Client: A tyrosine in one of the target's loops lies right under my nanobody in the model. The target is the molybdopterin synthase sulfur carrier subunit from Chloroflexota: MGGIRVLDITVLYFAAYREQSGKTTEKFSLTEASILSDLIDTVLKSHPQIKCSKDRMVAAVNEEYQLHNYPLKNGDMVALIPPVSGGQINQE

The starting nanobody is: EVQLVESGGGLVQAGGSLGLSCSASGLTVSKNLMGWYRQAPGKQREFVARIIVGDHTEYADTVKGRFTISRDNAKNTVYLQMNSLKPEDTAVYYCSSLSPRGVDYWGQGTLVTVSS

Predicted structure:
């Protein structure tokens, strides 16, 4: 841990997001003091095929759902959760 | 073990109102993505409403302005208030939960019949 000036974050992709990203997990490096919103921005820029607006992205950090202003810590595991299976949600 | 038990379904006239309840055990409603789905005969199950952390709510276009999802964390219960009901709202309504680990749970459903 010594000497690292960035946050190493692991993203877990579930269901439709796994298909749209082509990955089950992915590591990202963010600057110190980054929040969940910054990670979501980075993910959506890296995978434009993910069909979800930023405002509607639901995420859990270390197995707890969090608001987008949640401050990230080095080593955080961020799960991106699409709508429940068996149903579709349209943009409002 | 997780259980979601819906109640409050029944027969109601078009234009009327009905309130559904979903009592949860084995999970905490404030820590899960809670929602309502419905399935009419011969159709696919469709999204109705959901409520997430921070009490942010989302609705299907077909029910927006008529239905309201809410929760009572002390009672570990989620509600769906349905107003201005139409025959097209006739369906079995299911309470759902989605855990932060991506595991979903479903109730057994409650039948709502809206007559003209």
């Amino acid at each position: 841990m010594g000497g690292i000036r960035v946050l190493d974050i692991t993203v877990l992709y579930f269901a439709a997001y796994r298909e749209q990203s082509g990955k089950t997990t992915e590591k990202f490096s963010l600057t110190e003091a980054s929040i969940l919103s910054d990670l979501i921005d980075t993910v959506l820029k890296s995978h434009p095929q993910i069909k979800c607006s930023k405002d509607r992205m639901v995420a859990a950090v270390n197995e707890e759902y969090q608001l987008h202003n949640y401050p990230l810590k080095n080593g955080d595991m961020v799960a991106l959760i699409p709508p429940v299976s068996g149903g579709q949600i349209n943009q409002e | 073990e997780v259980q979601l038990v819906e109640s409050g379904g029944g027969l109601v006239q078009a234009g009327g109102s009905l309130g559904l309840s979903c009592s949860a055990s084995g999970l905490t409603v404030s820590k899960n993505l809670m929602g309502w789905y419905r399935q009419a005969p011969g159709k696919q199950r469709e999204f109705v409403a959901r409520i997430i952390v921070g009490d942010h709510t989302e609705y299907a276009d077909t029910v927006k302005g008529r239905f309201t999802i809410s929760r009572d964390n002390a009672k570990n219960t989620v509600y769906l208030q349905m107003n201005s009901l139409k025959p097209e709202d006739t369906a079995v309504y299911y309470c759902s939960s989605l855990s932060p680990r991506g595991v979903d749970y479903w109730g057994q459903g409650t039948l709502v019949t809206v007559s003209s």

Consultant: That is the target's Y65, numbering each chain sequentially rather than by an antibody scheme. All structures and outcomes here are computed, with binding judged from modelled interfaces and never measured. Each mutant is compared with the parent sequence, the best design up to that point.

Client: What does V53I+E58D do in CDR2?

Consultant: Predicted affinity is essentially unchanged. I53 still meets target Y65 but loses L67, while the shorter D58 preserves the salt bridge to target R56. The parent sequence stays.

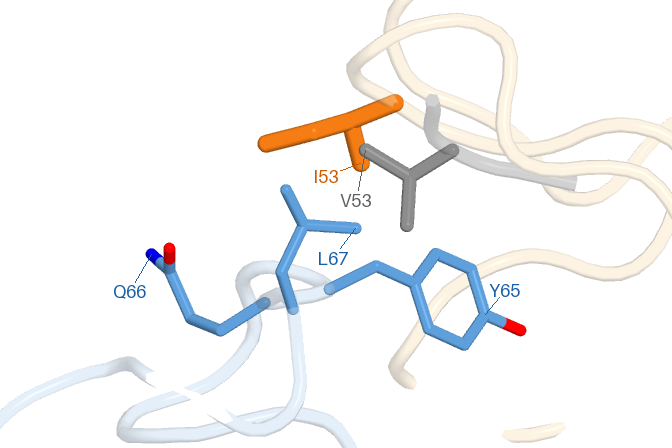
V53I beside target Y65, Q66 and L67, with the old side chain gray, the new one orange and target residues blue. Dashes in these pictures mark polar contacts in a single prediction; the description keeps to bonds found in a majority of the models.

Client: And L33A+R101Y?

Consultant: Predicted affinity decreases. In the parent sequence, L33 in CDR1 rests against target V58 and Y65, and R101 in CDR3 pairs with target E63. The edits remove hydrophobic bulk and a positive charge, but the mutant has no reliable pose to show which matters.

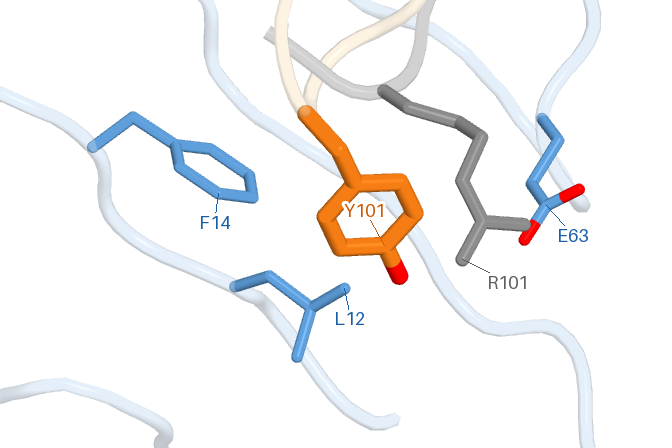
R101Y with target L12, F14 and E63.

Client: What about E58R+L98I?

Consultant: Predicted affinity rises sharply, and this becomes the parent sequence. I98 in CDR3 keeps leucine's backbone hydrogen bond to target Y65 and its contact with I81. Binder R58 still touches target R56 but gives up the salt bridge, and binder P100 loses target E64. These contacts don't explain the gain, and neither edit can take the credit alone.

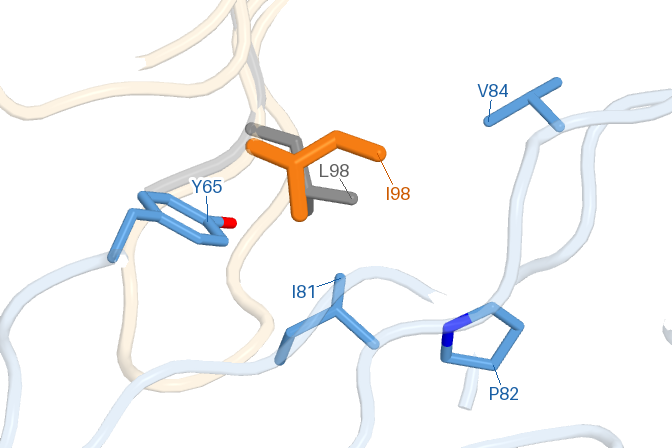
L98I with target Y65, I81, P82 and V84.

Client: Does D104E in CDR3 change anything?

Consultant: The modelled interface improves, so E104 is carried forward. Aspartate only grazes target N90 and Q91. Glutamate lies against target V84 and hydrogen-bonds to both the backbone and side chain of S85. Its extra methylene probably supplies the necessary reach.

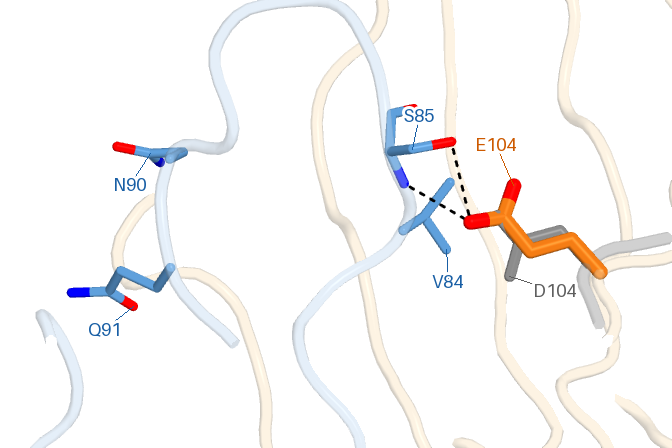
D104E with target V84, S85, N90 and Q91.

Client: How does P100A+G102A fare in the same loop?

Consultant: Predicted affinity holds about level. A100 retains proline's contacts with target E63 and Y65. Where G102 brushes target I81, A102 sets a methyl group against F14. That brings no net benefit, so neither edit is kept.

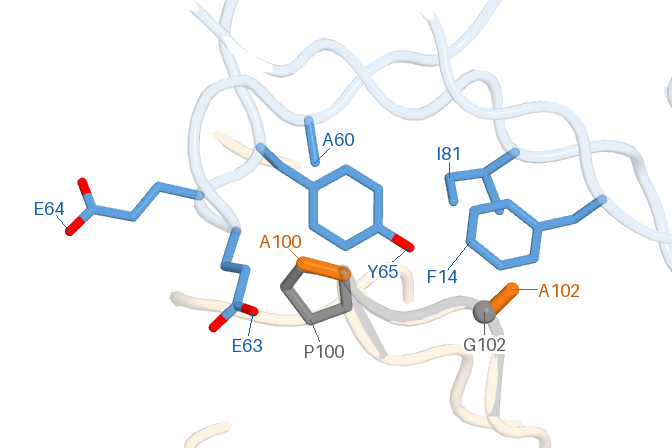
P100A+G102A with target F14, A60, E63, E64, Y65 and I81.

Client: And I52F+R58P, in CDR2?

Consultant: The modelled interaction gets much weaker. F52 touches target V58, as isoleucine does. Proline meets target E92 but loses R58's contact with R56 and its salt bridge to D55, which has formed in the parent sequence. Binder Y37, H56 and I98 also lose contacts, suggesting that the bulky ring, the proline or both shift the fit.

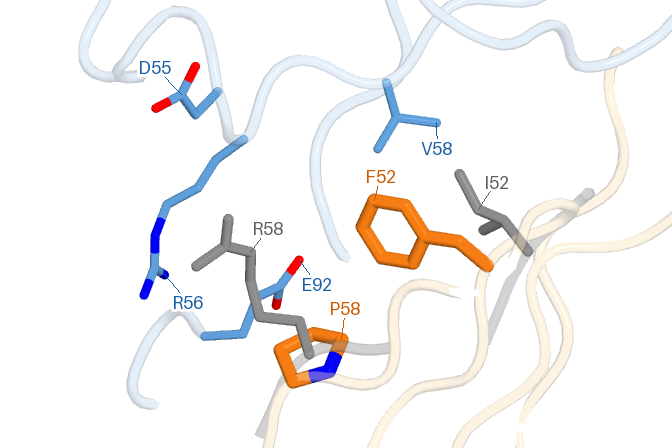
I52F+R58P with target D55, R56, V58 and E92.

Client: What happens with K31L+I52R?

Consultant: Predicted affinity falls steeply, with no dependable pose. K31 in CDR1 only skims target Y65, whereas I52 sits against target V58. A long, charged arginine may suit that hydrophobic spot poorly, though its effect isn't isolated.

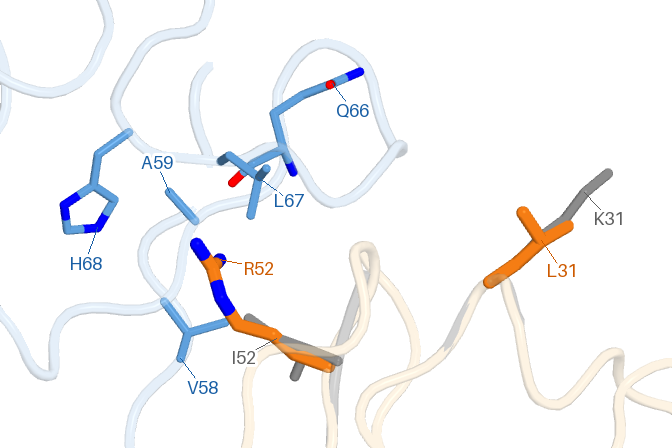
K31L+I52R laid onto the parent sequence's pose, with target V58, A59, Q66, L67 and H68.

Client: Take I98M+P100F.

Consultant: The modelled interface deteriorates badly. M98 preserves isoleucine's contacts, but F100 keeps only target E63 and loses Y65. Binder S99 also loses its backbone hydrogen bond to that tyrosine. New contacts elsewhere don't compensate, perhaps because the larger side chains displace CDR3.

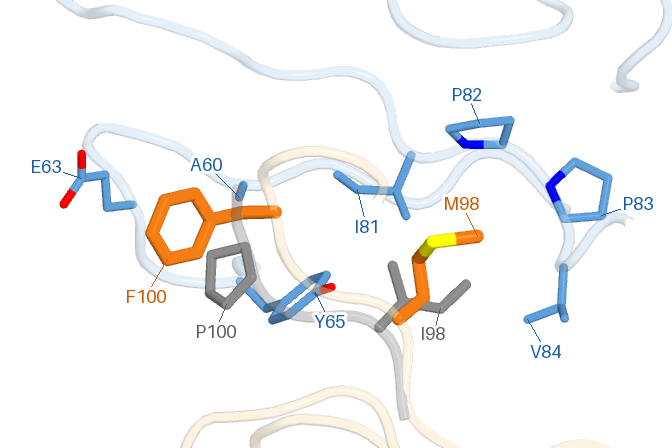
I98M+P100F with target A60, E63, Y65, I81, P82, P83 and V84.

Client: What about L33A alone?

Consultant: Predicted affinity is much lower. Alanine still touches target Y65, but binder I52 loses target V58. Leucine's bulk probably fills the space beside the tyrosine and supports the neighboring CDR2.

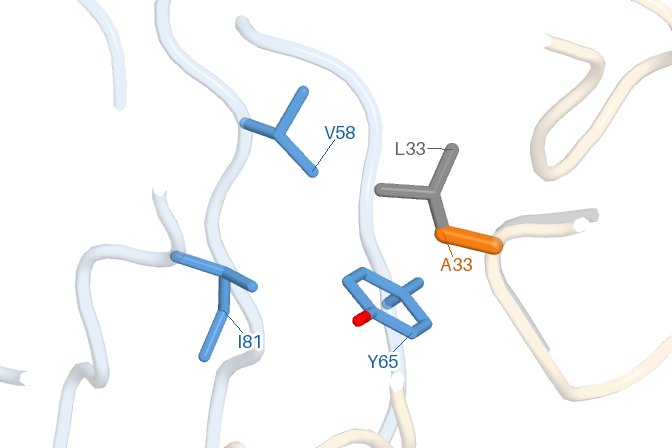
L33A with target V58, Y65 and I81.

Client: And H56F+R101S?

Consultant: The modelled interaction gets weaker. F56 in CDR2 keeps histidine's contact with target L67, and binder E104 gains packing against target S85. S101, however, gives up the salt bridge to target E63 and merely grazes F14. The lost charge pair is the likelier cause, although the edits come together.

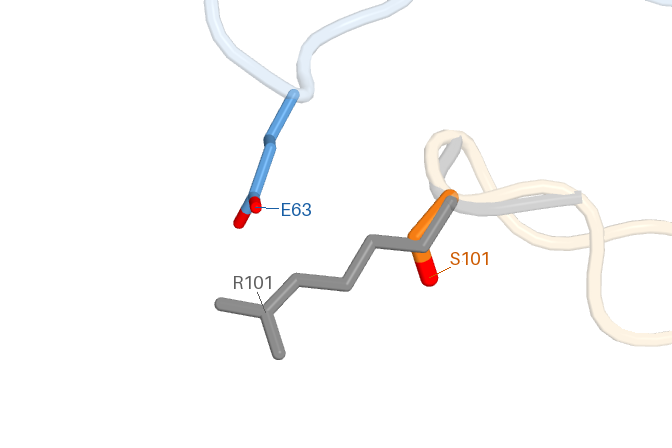
R101S with target E63.

Client: How about L33F+R58Y?

Consultant: Predicted affinity decreases greatly, and no trustworthy pose emerges. Phenylalanine may crowd L33's place beside target Y65, and tyrosine cannot reproduce R58's salt bridge to target D55. Either could contribute.

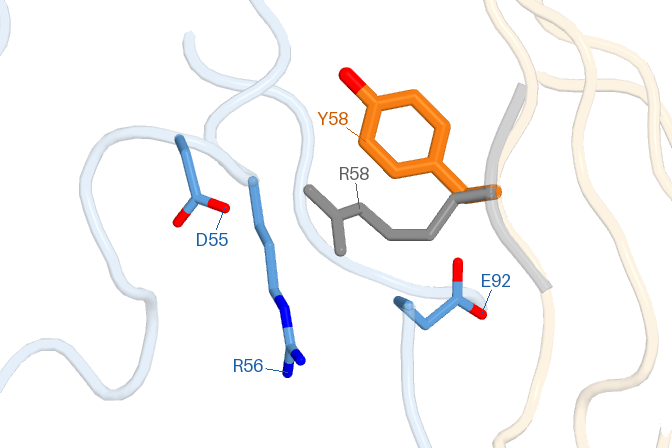
R58Y laid onto the parent sequence's pose, with target D55, R56 and E92.

Client: What does V29I+G102A give?

Consultant: Predicted affinity increases, and both edits join the parent sequence. A102 again trades a glancing contact with target I81 for one with F14. Position 29 in CDR1 has no persistent target contact before or after, so any effect is probably indirect. Since G102A gives no gain alongside P100A, the credit stays with the pair.

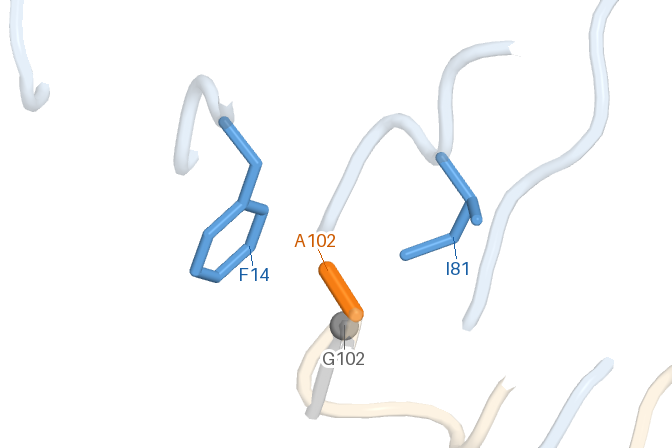
G102A with target F14 and I81.

Client: And I98V?

Consultant: Predicted affinity barely moves. Valine loses the contact with target V84 but keeps the backbone hydrogen bond to Y65, which may matter more. The parent sequence retains I98.

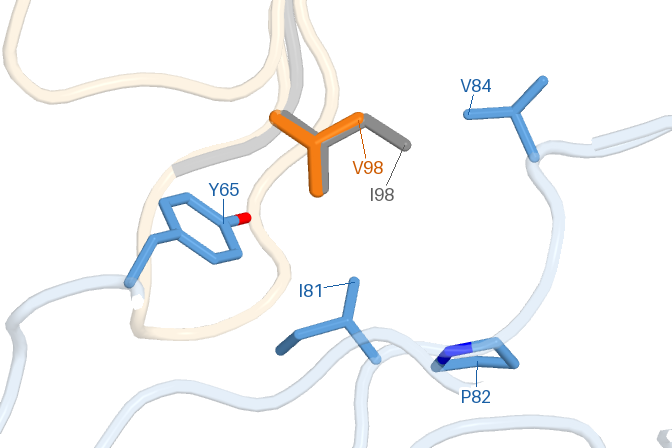
I98V with target Y65, I81, P82 and V84.

Client: What comes of L33G+P100T?

Consultant: Predicted affinity is far lower, and the pose is too uncertain to read. Both original residues touch target Y65, and P100 also meets target E63. Glycine removes even more bulk than L33A does, which might be enough, leaving threonine's role unknown.

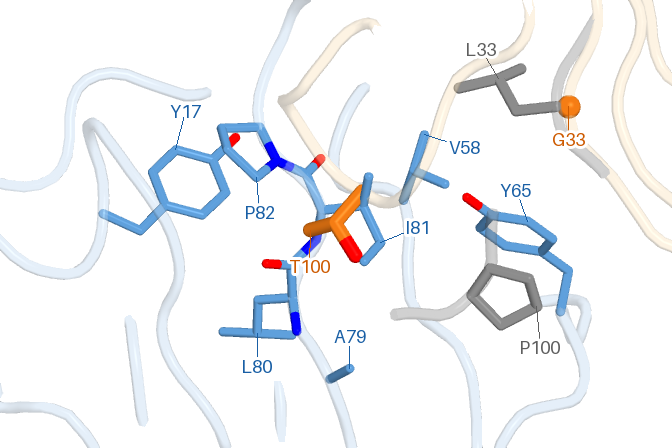
L33G+P100T laid onto the parent sequence's pose, with target Y17, V58, Y65, A79, L80, I81 and P82.

Client: What about R50V in CDR2?

Consultant: The modelled interface deteriorates. R50 only brushes target R56 and V58, and valine makes no lasting contact. Yet framework residues Y37 and F47 lose their hydrogen bond and packing, respectively, with target E92, and binder I52 loses target Y65. The arginine may help organize this surface.

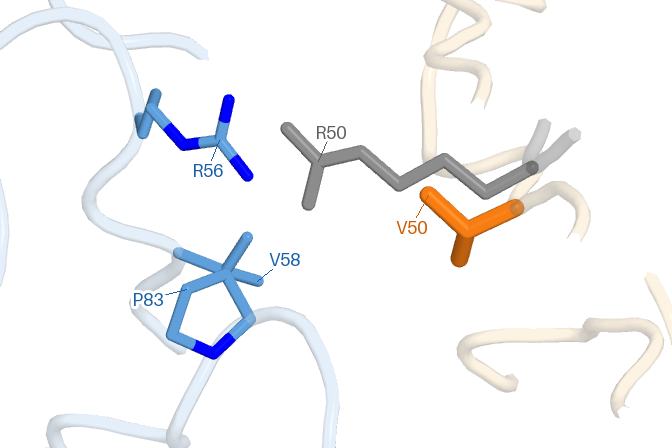
R50V with target R56, V58 and P83.

Client: And V53M+R58E?

Consultant: Predicted affinity falls a long way. V53 spans target Y65, Q66 and L67, while methionine meets only Y65. E58 restores the salt bridge to target R56 but loses arginine's hydrogen bond to the backbone of target E92. The contacts of binder Y37, F47 and I52 suffer as with R50V. The restored charge pair doesn't offset these losses.

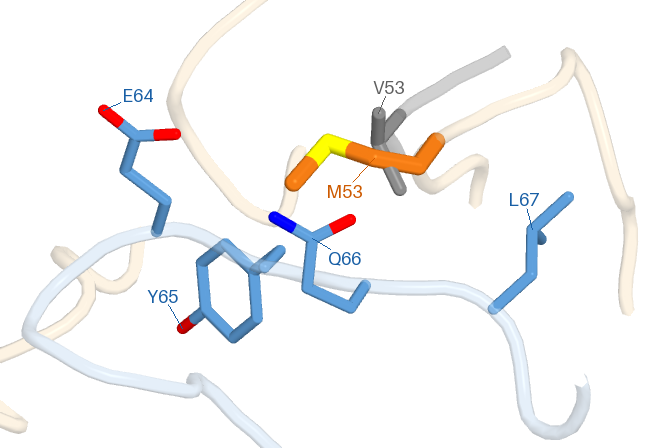
V53M with target E64, Y65, Q66 and L67.

Client: How does I52V compare?

Consultant: The modelled interaction is about as strong as before. Valine maintains the contact with target Y65, and binder R58 gains a hydrogen bond to the backbone of target D55. A smaller branched side chain seems sufficient, but I52 stays.

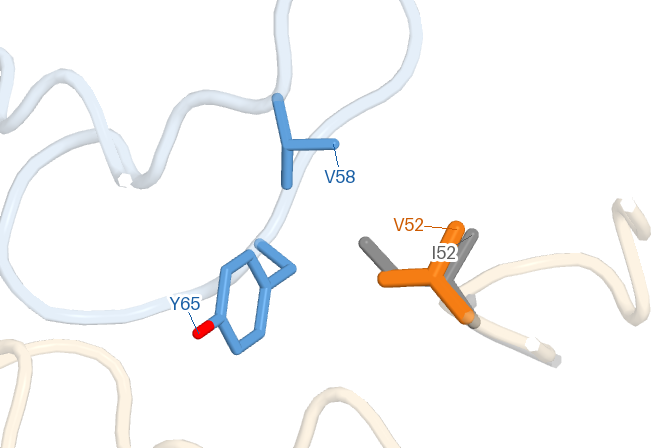
I52V with target V58 and Y65.

Client: And S99G in CDR3?

Consultant: Predicted affinity decreases sharply. The backbone hydrogen bond to target Y65 survives, so the contacts offer no explanation. Glycine may leave the loop too flexible.

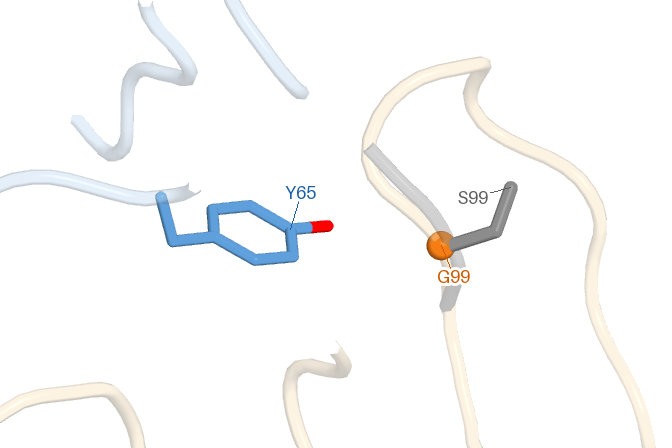
S99G with target Y65.

Client: What about L33F+I52E?

Consultant: The modelled interface deteriorates severely. F33 touches target V58 as well as Y65, but E52 loses its hold on Y65, and binder V53 and H56 both lose target L67. Gains elsewhere, including a salt bridge from binder R50 to target E92, don't make up for it. The added bulk or charge probably pushes CDR2 away.

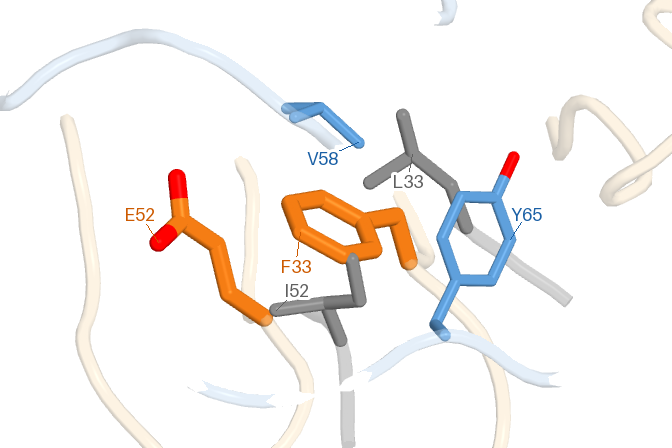
L33F+I52E with target V58 and Y65.

Client: Which design is best overall?

Consultant: The one carrying V29I+E58R+L98I+G102A+D104E. Its modelled interface is confident, and its predicted affinity is far higher than at the start. The sequence is: EVQLVESGGGLVQAGGSLGLSCSASGLTISKNLMGWYRQAPGKQREFVARIIVGDHTRYADTVKGRFTISRDNAKNTVYLQMNSLKPEDTAVYYCSSISPRAVEYWGQGTLVTVSS

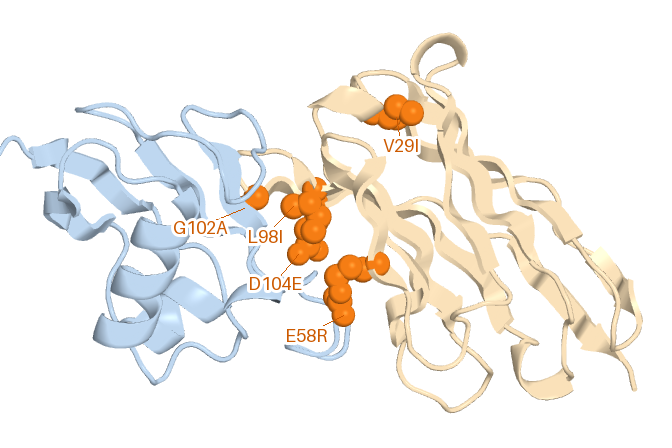
The whole final complex, with the target pale blue, the binder pale orange and side chains that differ from the start as orange spheres.

Client: So what does this target want from a binder?

Consultant: The predictions favor surrounding target Y65 with compact hydrophobic side chains: leucine at binder position 33, isoleucine or valine at 52, valine at 53 and proline or possibly alanine at 100. The backbone of binder residues 98 and 99 hydrogen-bonds to that tyrosine, with isoleucine or valine suiting 98 and serine preferred to glycine at 99.

Around this core, they favor binder E104 reaching target S85, R101 pairing with target E63, and R50 retained despite its light contact. Framework Y37 and W106 cover target V84, while Y37, F47 and R58 engage target E92. Binder R58 and A102, the latter against target F14, are supported only in combination with other edits.

The clearest things to avoid are shrinking binder L33, S99 or R50. Paired edits also warn against aromatic rings at 33, 52 or 100 and charges at 52, and they suggest that a salt bridge to target R56 is no guarantee of higher predicted affinity.